# Nanobody variants against a GCN5-related N-acetyltransferase

Target, a GCN5-related N-acetyltransferase from Bacteroidota: MNIKHSSSESRGEFEAVDSGNTAGKMVYSQSGKDKIVIEHTEVDPSYQGQGVGKQLVEKSAEYARENNLKIVPECSYAKKVMEKSSDYDDVLA

Starting nanobody, numbered sequentially along the chain: QLQLVESGGGLVQAGGSMRLSCAASRNIEDYSVGWHRQAPGKQRELVAKIHFSFEKYADSVKGRFTISRDNTKNTVYLQMNSLKVEDTAVYYCAATDLYDEKTYWGQGTQVTVSS

The two are predicted to dock like this:
Amino acid sequence: MNIKHSSSESRGEFEAVDSGNTAGKMVYSQSGKDKIVIEHTEVDPSYQGQGVGKQLVEKSAEYARENNLKIVPECSYAKKVMEKSSDYDDVLA
Amino acid sequence: QLQLVESGGGLVQAGGSMRLSCAASRNIEDYSVGWHRQAPGKQRELVAKIHFSFEKYADSVKGRFTISRDNTKNTVYLQMNSLKVEDTAVYYCAATDLYDEKTYWGQGTQVTVSS
């Protein structure tokens, strides 16, 4: 599954795409110079059970690491994924 | 524990409309929620599911049924229009936690479409 990233100064989105179909989306906002806030995660019911949500969180963590950012997971899904694994300790705000 | 309670079922004439409701005991905004149905002698089948902006419908109900939700009331709805005798079934509400993929089910509500 291909994860597309689009961003502006204040907001961004990761989009999971499968053969032209949007399988899921994650929306974040920029908070100051050093944080992003994950506000929203949604997954197409046709793609549920395929790890789409987890791939979106993983991609956001990669982005944060590459750009020296911390993540505030306000979205309940992202919060559960990131807080219940030590894999994200380096990027959690 | 999440509890789901369906209501709104009953008897309706073919061509008629009916709205089902499913009340959740707590916030289900981030859940994938939907409706399944089981006619006598048949397997339970998906009718409709919704997760935020994404919707999925069974082919047999497309254009006739609409799923919706009101998160302030923790309630999911199924608007059923242009009802057919073939829509007769017990309708079940379901909510699936995206994180652990656990599905919670209601006890069902009977919908009977008479000719």

All structures and binding outcomes here are computed predictions, and none has been measured.

## CDR2 and CDR3 around target Val43

What happens with leucine in place of His51 in the binder's CDR2?

Prediction: The modelled interface deteriorates sharply from the starting design, which serves as the template until a variant outranks it. His51 rests against target Glu42 and Pro45 and hydrogen-bonds to the Val43 backbone. Leucine's side chain cannot make that bond, which may be why the variant has no reliable placement on the target.

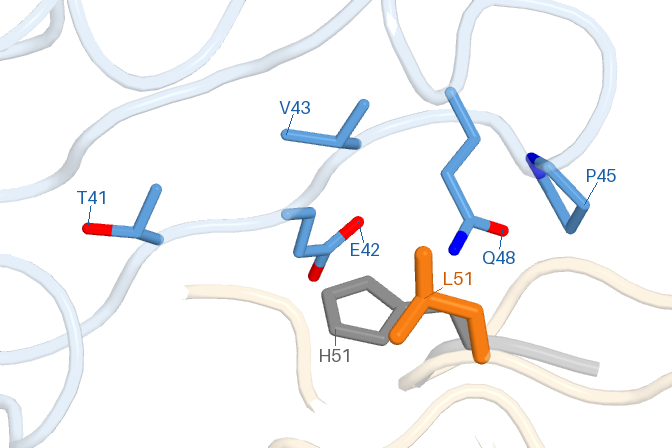
Leucine in place of His51 near target Glu42, Val43 and Pro45, with the old side chain gray, the new one orange and target residues blue. Only one of the repeated predictions is pictured each time, with dashes for its possible hydrogen bonds; some don't hold up in repeat predictions, and the text doesn't count them.

What about histidine in place of Phe54, together with isoleucine in place of Leu98?

Prediction: Expected affinity decreases greatly. Binder Phe54 covers target Thr22, Gly24 and Glu42 through Pro45, while Leu98 in CDR3 meets target Val43, Gln48 and Tyr77. A more polar ring or a differently branched chain could disturb this packing, but the pose is uncertain and neither change is tested alone.

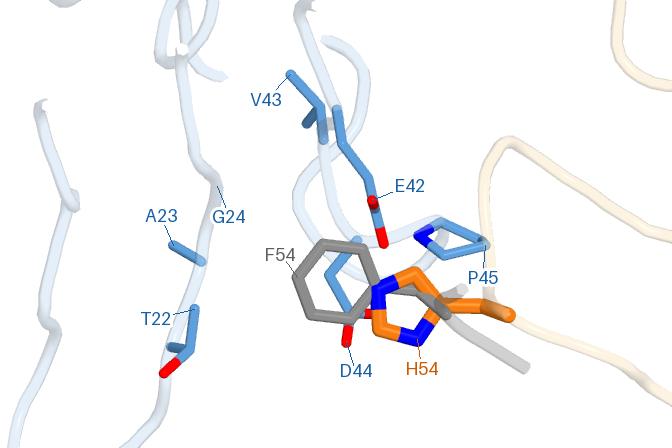
Histidine in place of Phe54, beside target Thr22, Gly24 and Glu42 through Pro45.

How does serine in place of Leu98 fare?

Prediction: The modelled interface deteriorates badly, with no dependable bound arrangement. Serine is probably too small and polar to fill leucine's space between target Val43, Gln48 and Tyr77.

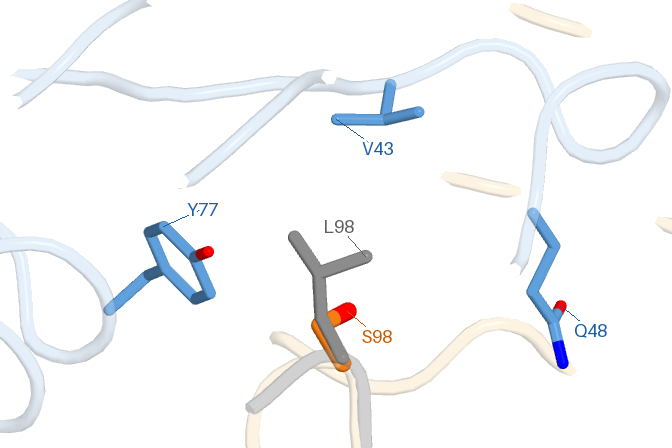
Serine in place of Leu98, with target Val43, Gln48 and Tyr77.

## CDR1 and the base of CDR2

What does glutamate in place of Asp30 do?

Prediction: Computed affinity increases, and this variant becomes the template. Aspartate hydrogen-bonds to target Ser76. Glutamate keeps that bond, adds one to the Ser76 backbone and lies against Cys75 and Ser76. Its extra methylene may bring the same charge within easier reach of the target helix.

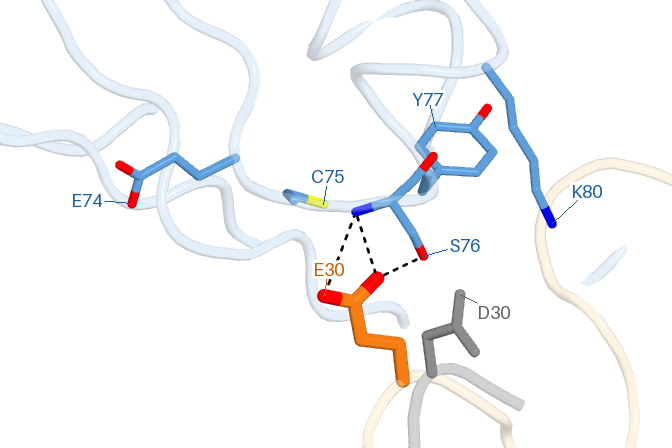
Glutamate in place of Asp30, near target Cys75, Ser76 and Tyr77.

How does the binder respond to phenylalanine in place of Ile50?

Prediction: The modelled interface deteriorates. Ile50 only grazes target Pro45, and phenylalanine makes no lasting target contact. Binder Lys56 loses its packing against target Pro45, as does binder Leu98 against target Gln48, suggesting that the bulky ring acts indirectly by shifting the binding loops.

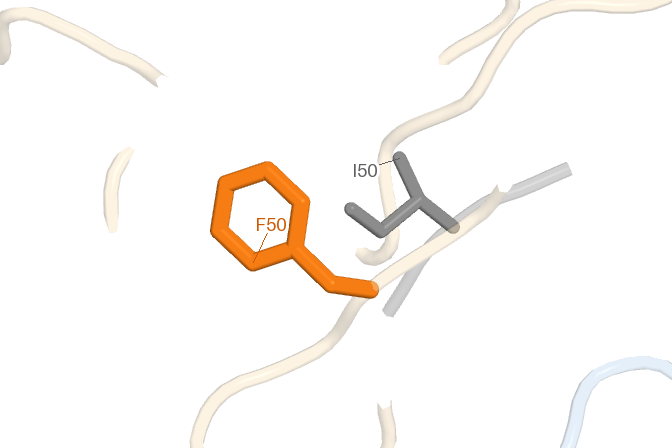
Phenylalanine in place of Ile50, with no target residue near enough to show.

What follows from isoleucine in place of Ser32?

Prediction: A large increase in computed affinity makes this the template, now carrying Glu30 and Ile32. Serine's hydrogen bond to target Gln48 gives way to packing against Pro45 and Gln48. Binder Lys49 now bonds to Gln48, although binder Leu98 loses contact with it. The likely benefit is that nonpolar surface is covered while the glutamine still has a polar partner.

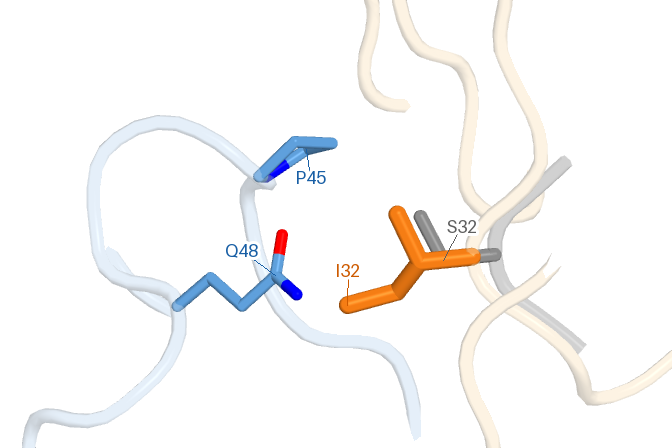
Isoleucine in place of Ser32, beside target Pro45 and Gln48.

What is the effect of tryptophan in place of Glu30?

Prediction: Expected affinity decreases. In this template, Glu30 hydrogen-bonds to the target's Ser76 side chain and the backbone of Ser76 and Tyr77. Tryptophan merely leans on Ser76. A new bond from binder Glu101 to the target's Gly49 backbone apparently cannot make up the difference.

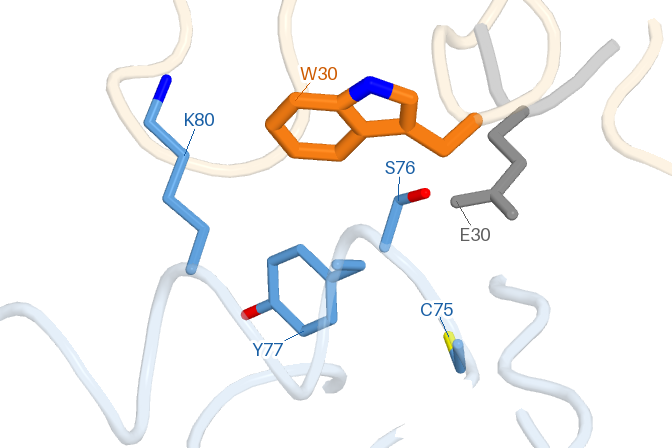
Tryptophan in place of Glu30, with target Cys75, Ser76, Tyr77 and Lys80.

## The aromatic side chains of CDR2 and CDR3

How does tyrosine in place of Phe54 compare?

Prediction: Computed affinity is essentially unchanged, and the template keeps Phe54. Tyrosine covers the same target residues except Pro45, while binder Tyr99 loses touch with target Lys84. The patch seems to accept the added hydroxyl without rewarding it.

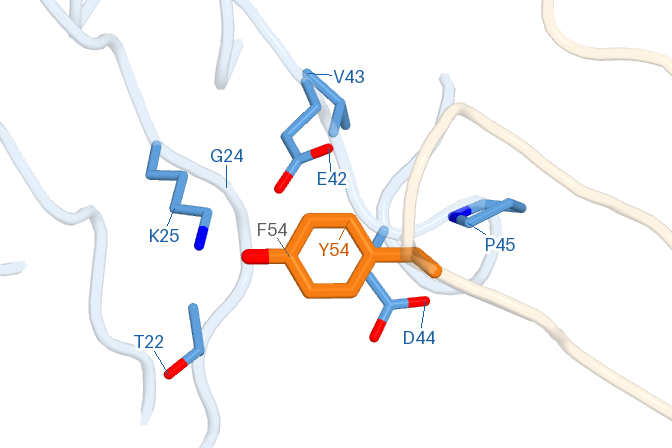
Tyrosine in place of Phe54, near target Thr22, Gly24 and Glu42 through Pro45.

What happens with aspartate in place of Glu30 and phenylalanine in place of His51?

Prediction: The modelled interface deteriorates severely, and the binder cannot be placed with confidence. Aspartate shortens the side chain that reaches target Ser76, undoing an earlier gain. Phenylalanine keeps a ring but cannot supply histidine's bond to the target's Val43 backbone. Both changes may contribute.

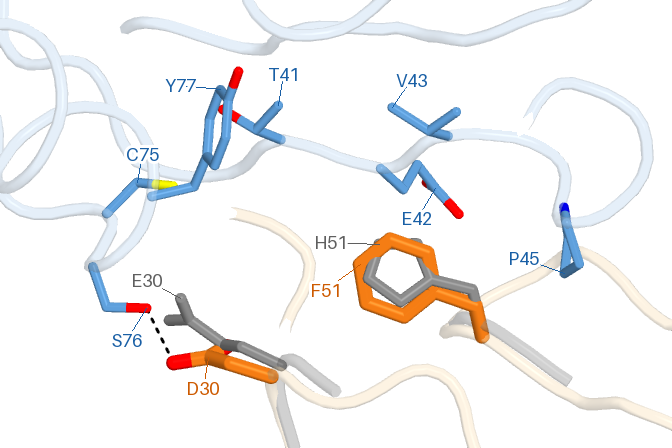
Phenylalanine in place of His51 and aspartate in place of Glu30, with target Glu42, Val43, Pro45 and Ser76.

What does isoleucine in place of Tyr99 do in CDR3?

Prediction: There is a decrease in expected affinity. Tyrosine spans the target's helical residues Tyr77, Lys80, Val81 and Lys84, whereas isoleucine reaches only the first two. Binder Asp97 also loses its salt bridge to target Lys80, and binder Leu98 its contact with target Val43. The broad ring may therefore help position its neighbours.

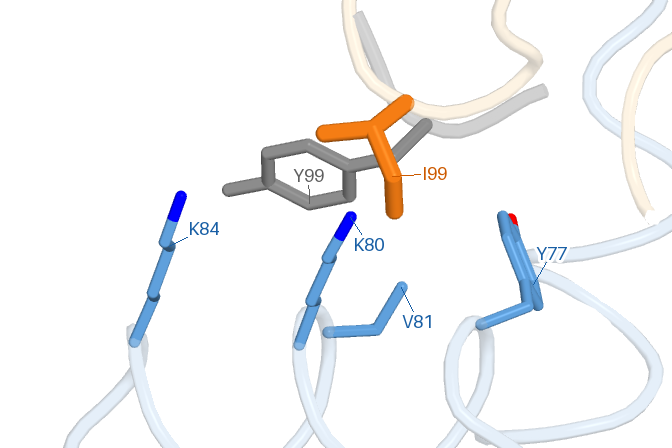
Isoleucine in place of Tyr99, facing target Tyr77, Lys80, Val81 and Lys84.

And aspartate in place of Tyr99?

Prediction: Computed affinity decreases steeply. Aspartate forms a salt bridge with target Lys84 and still touches Tyr77 and Lys80, but no longer Val81. Despite its lysines, this surface seems to favor broad packing over an opposite charge, which is costly to pull out of water.

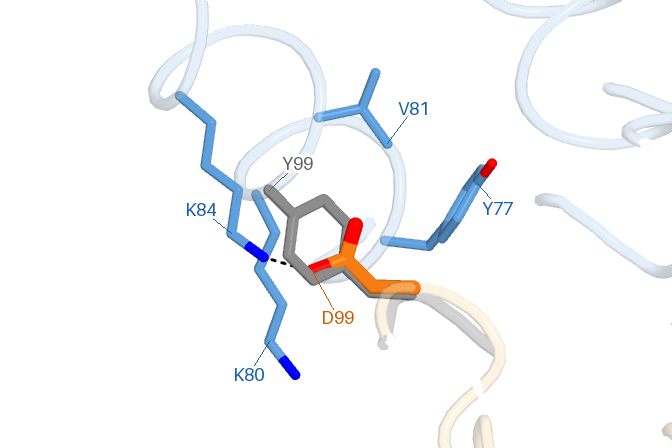
Aspartate in place of Tyr99, with target Tyr77, Lys80, Val81 and Lys84.

## Around target Ser76 and the stretch from His40 to Gln48

What comes of aspartate in place of Glu30 plus threonine in place of Lys49?

Prediction: The modelled interface deteriorates greatly. Asp30 retains only the side-chain bond to target Ser76, and Thr49 still meets target Pro45 but lacks lysine's bond to Gln48. Binder Lys56 trades packing against target Pro45 and Ser46 for a salt bridge with Asp44, and binder Glu101 gains a bond to the target's Gly49 backbone. The losses appear to outweigh the gains, though each change's share is unknown.

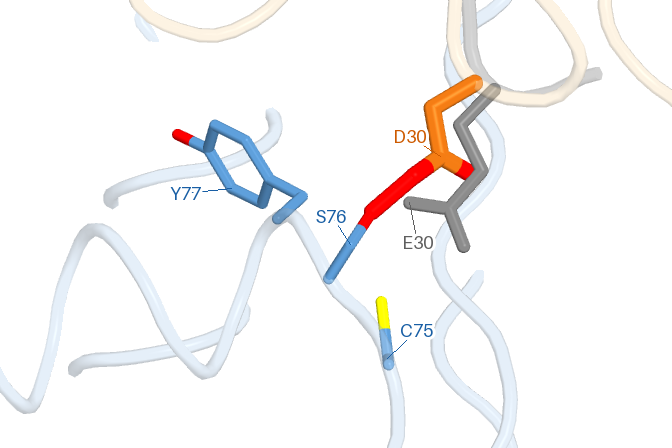
Aspartate in place of Glu30, beside target Cys75, Ser76 and Tyr77.

How do phenylalanine in place of His51 and tryptophan in place of Phe54 fare together?

Prediction: Expected affinity decreases sharply, and no trustworthy pose emerges. The template's two rings both contact target Glu42 and Pro45, so enlarging them could cause crowding. Losing histidine's hydrogen bond is another possible cause, and this variant cannot judge tryptophan alone.

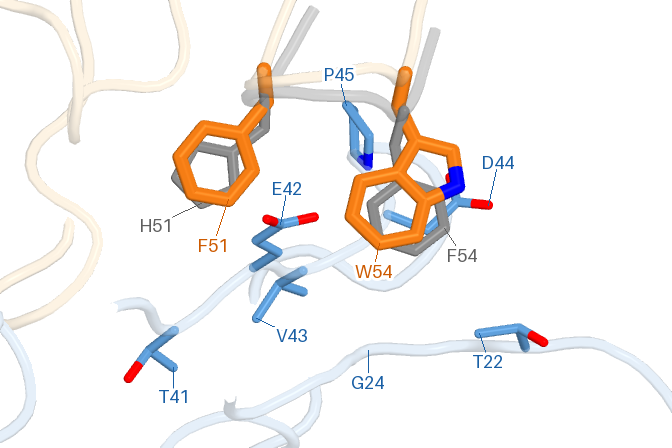
Tryptophan in place of Phe54 and phenylalanine in place of His51, near target Thr22, Gly24, Glu42 and Pro45.

What about histidine in place of Phe52?

Prediction: The modelled interface deteriorates. Either ring lies against target His40 and Glu42, so the local contacts do not explain the result. Binder Glu30, however, loses its packing and hydrogen bonds with target Ser76, perhaps because the binder sits differently.

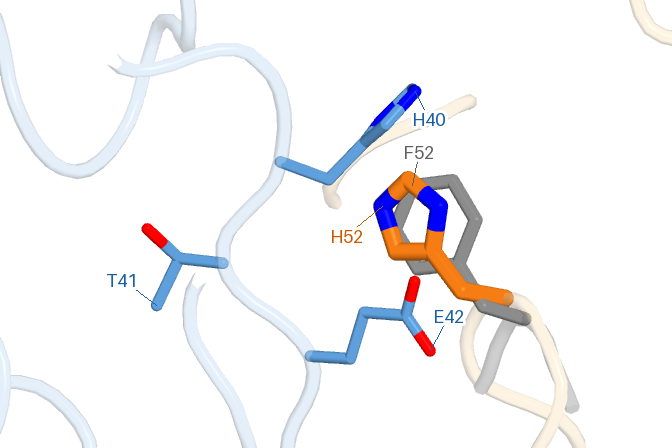
Histidine in place of Phe52, with target His40, Thr41 and Glu42.

What results from valine in place of Ile32 and threonine in place of His51?

Prediction: A large decrease in computed affinity follows, leaving the binding geometry uncertain. Both changes shrink side chains that contact target Pro45, and threonine may be too short to bond to the Val43 backbone. Their effects cannot be separated here.

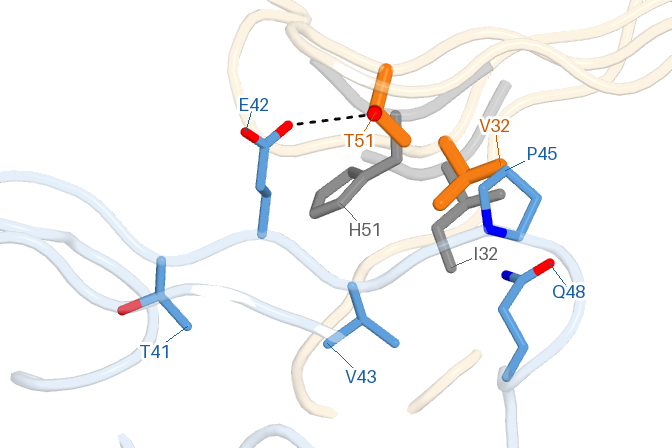
Threonine in place of His51 and valine in place of Ile32, near target Glu42, Val43, Pro45 and Gln48.

## Across the target's strands and helix

What happens with arginine in place of Glu29 and asparagine in place of Ser53?

Prediction: The modelled interface improves, and both changes enter the template. Glu29 has no stable target partner, whereas arginine hydrogen-bonds to target His40. Asparagine gives up serine's bonds to target Glu42 and makes no steady contact. Binder Leu98 gains packing against target Thr41, while binder Glu30 and Phe54 lose theirs against Ser76 and Pro45, respectively. Arginine's long reach is a plausible benefit, but neither change can be credited alone.

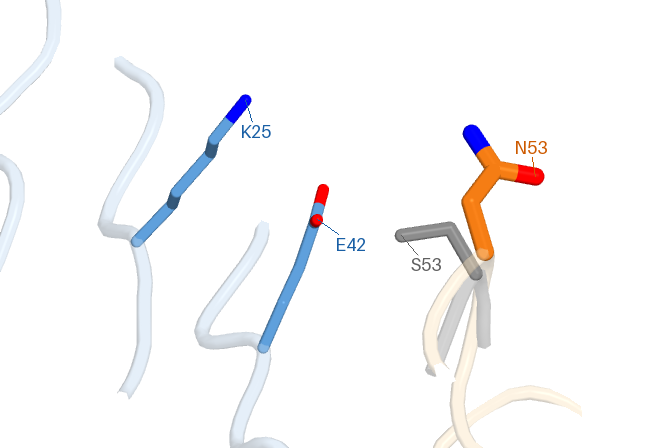
Asparagine in place of Ser53, with target Lys25 and Glu42.

How does leucine in place of Ile32 combine with tryptophan in place of Tyr99?

Prediction: Expected affinity decreases. Leucine still meets target Pro45 and Gln48, and tryptophan covers the same helical residues as tyrosine. Binder Leu98 loses contact with target Thr41, but otherwise the contacts offer little explanation. Either new shape may fit less snugly.

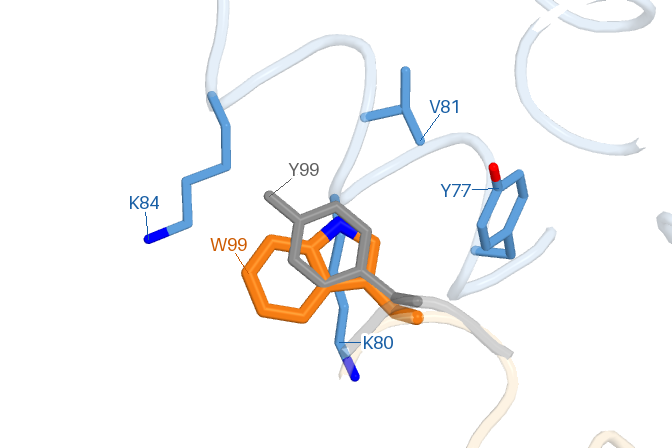
Tryptophan in place of Tyr99, beside target Tyr77, Lys80, Val81 and Lys84.

What is the effect of aspartate in place of Glu30 with methionine in place of Ile50?

Prediction: The modelled interface deteriorates. Here aspartate keeps both hydrogen bonds to target Ser76 and adds packing, while methionine, like isoleucine, only brushes target Pro45. Binder Lys56 and Leu98 lose contact with target Ser46 and Thr41, respectively, although binder Glu101 gains a bond to the Gly49 backbone. The cost may be indirect and could come from either change.

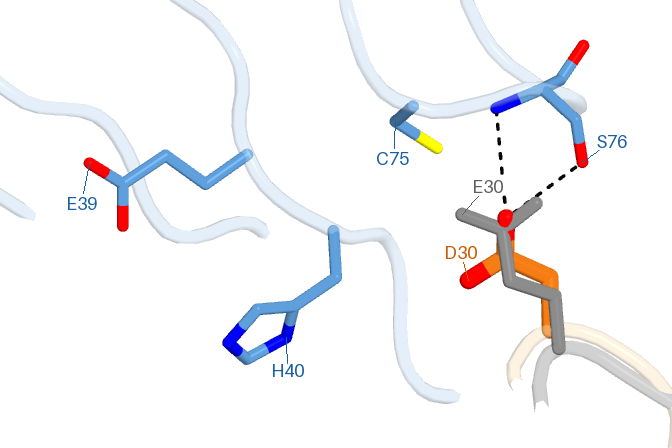
Aspartate in place of Glu30, near target Glu39, His40, Cys75 and Ser76.

## What this target wants from a binder

The best design carries arginine in place of Glu29, glutamate in place of Asp30, isoleucine in place of Ser32 and asparagine in place of Ser53. Its interface is modelled with confidence, and its predicted affinity is far above that of the starting nanobody.

Its sequence: QLQLVESGGGLVQAGGSMRLSCAASRNIREYIVGWHRQAPGKQRELVAKIHFNFEKYADSVKGRFTISRDNTKNTVYLQMNSLKVEDTAVYYCAATDLYDEKTYWGQGTQVTVSS

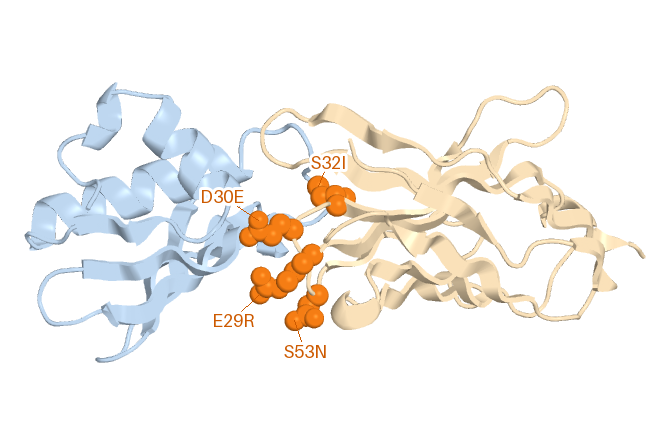
The whole final complex, with the target pale blue, the binder pale orange and side chains that differ from the start as orange spheres.

Along the target's strands and adjoining loop, the predictions favor rings in CDR2: His51 bonding to the target's Val43 backbone, Phe52 against target His40 and Glu42, and phenylalanine or tyrosine at binder position 54. Around target Pro45 and Gln48, they favor nonpolar Ile32, with binder Lys49 supplying a hydrogen bond. Binder Arg29 and Asn53 are supported only as a pair.

At the target helix, the predictions favor glutamate at binder position 30 to reach Ser76, leucine at 98 against Tyr77, and tyrosine at 99 across the face from Tyr77 to Lys84. Binder Asp97 pairs with target Lys80, though no variant tests it.

They disfavor small or polar substitutes for binder Leu98 and Tyr99, histidine at 52, and bulky rings at 30 or 50. Every variant that replaces His51 has much lower predicted affinity, and so do both variants that gain a salt bridge while giving up packing.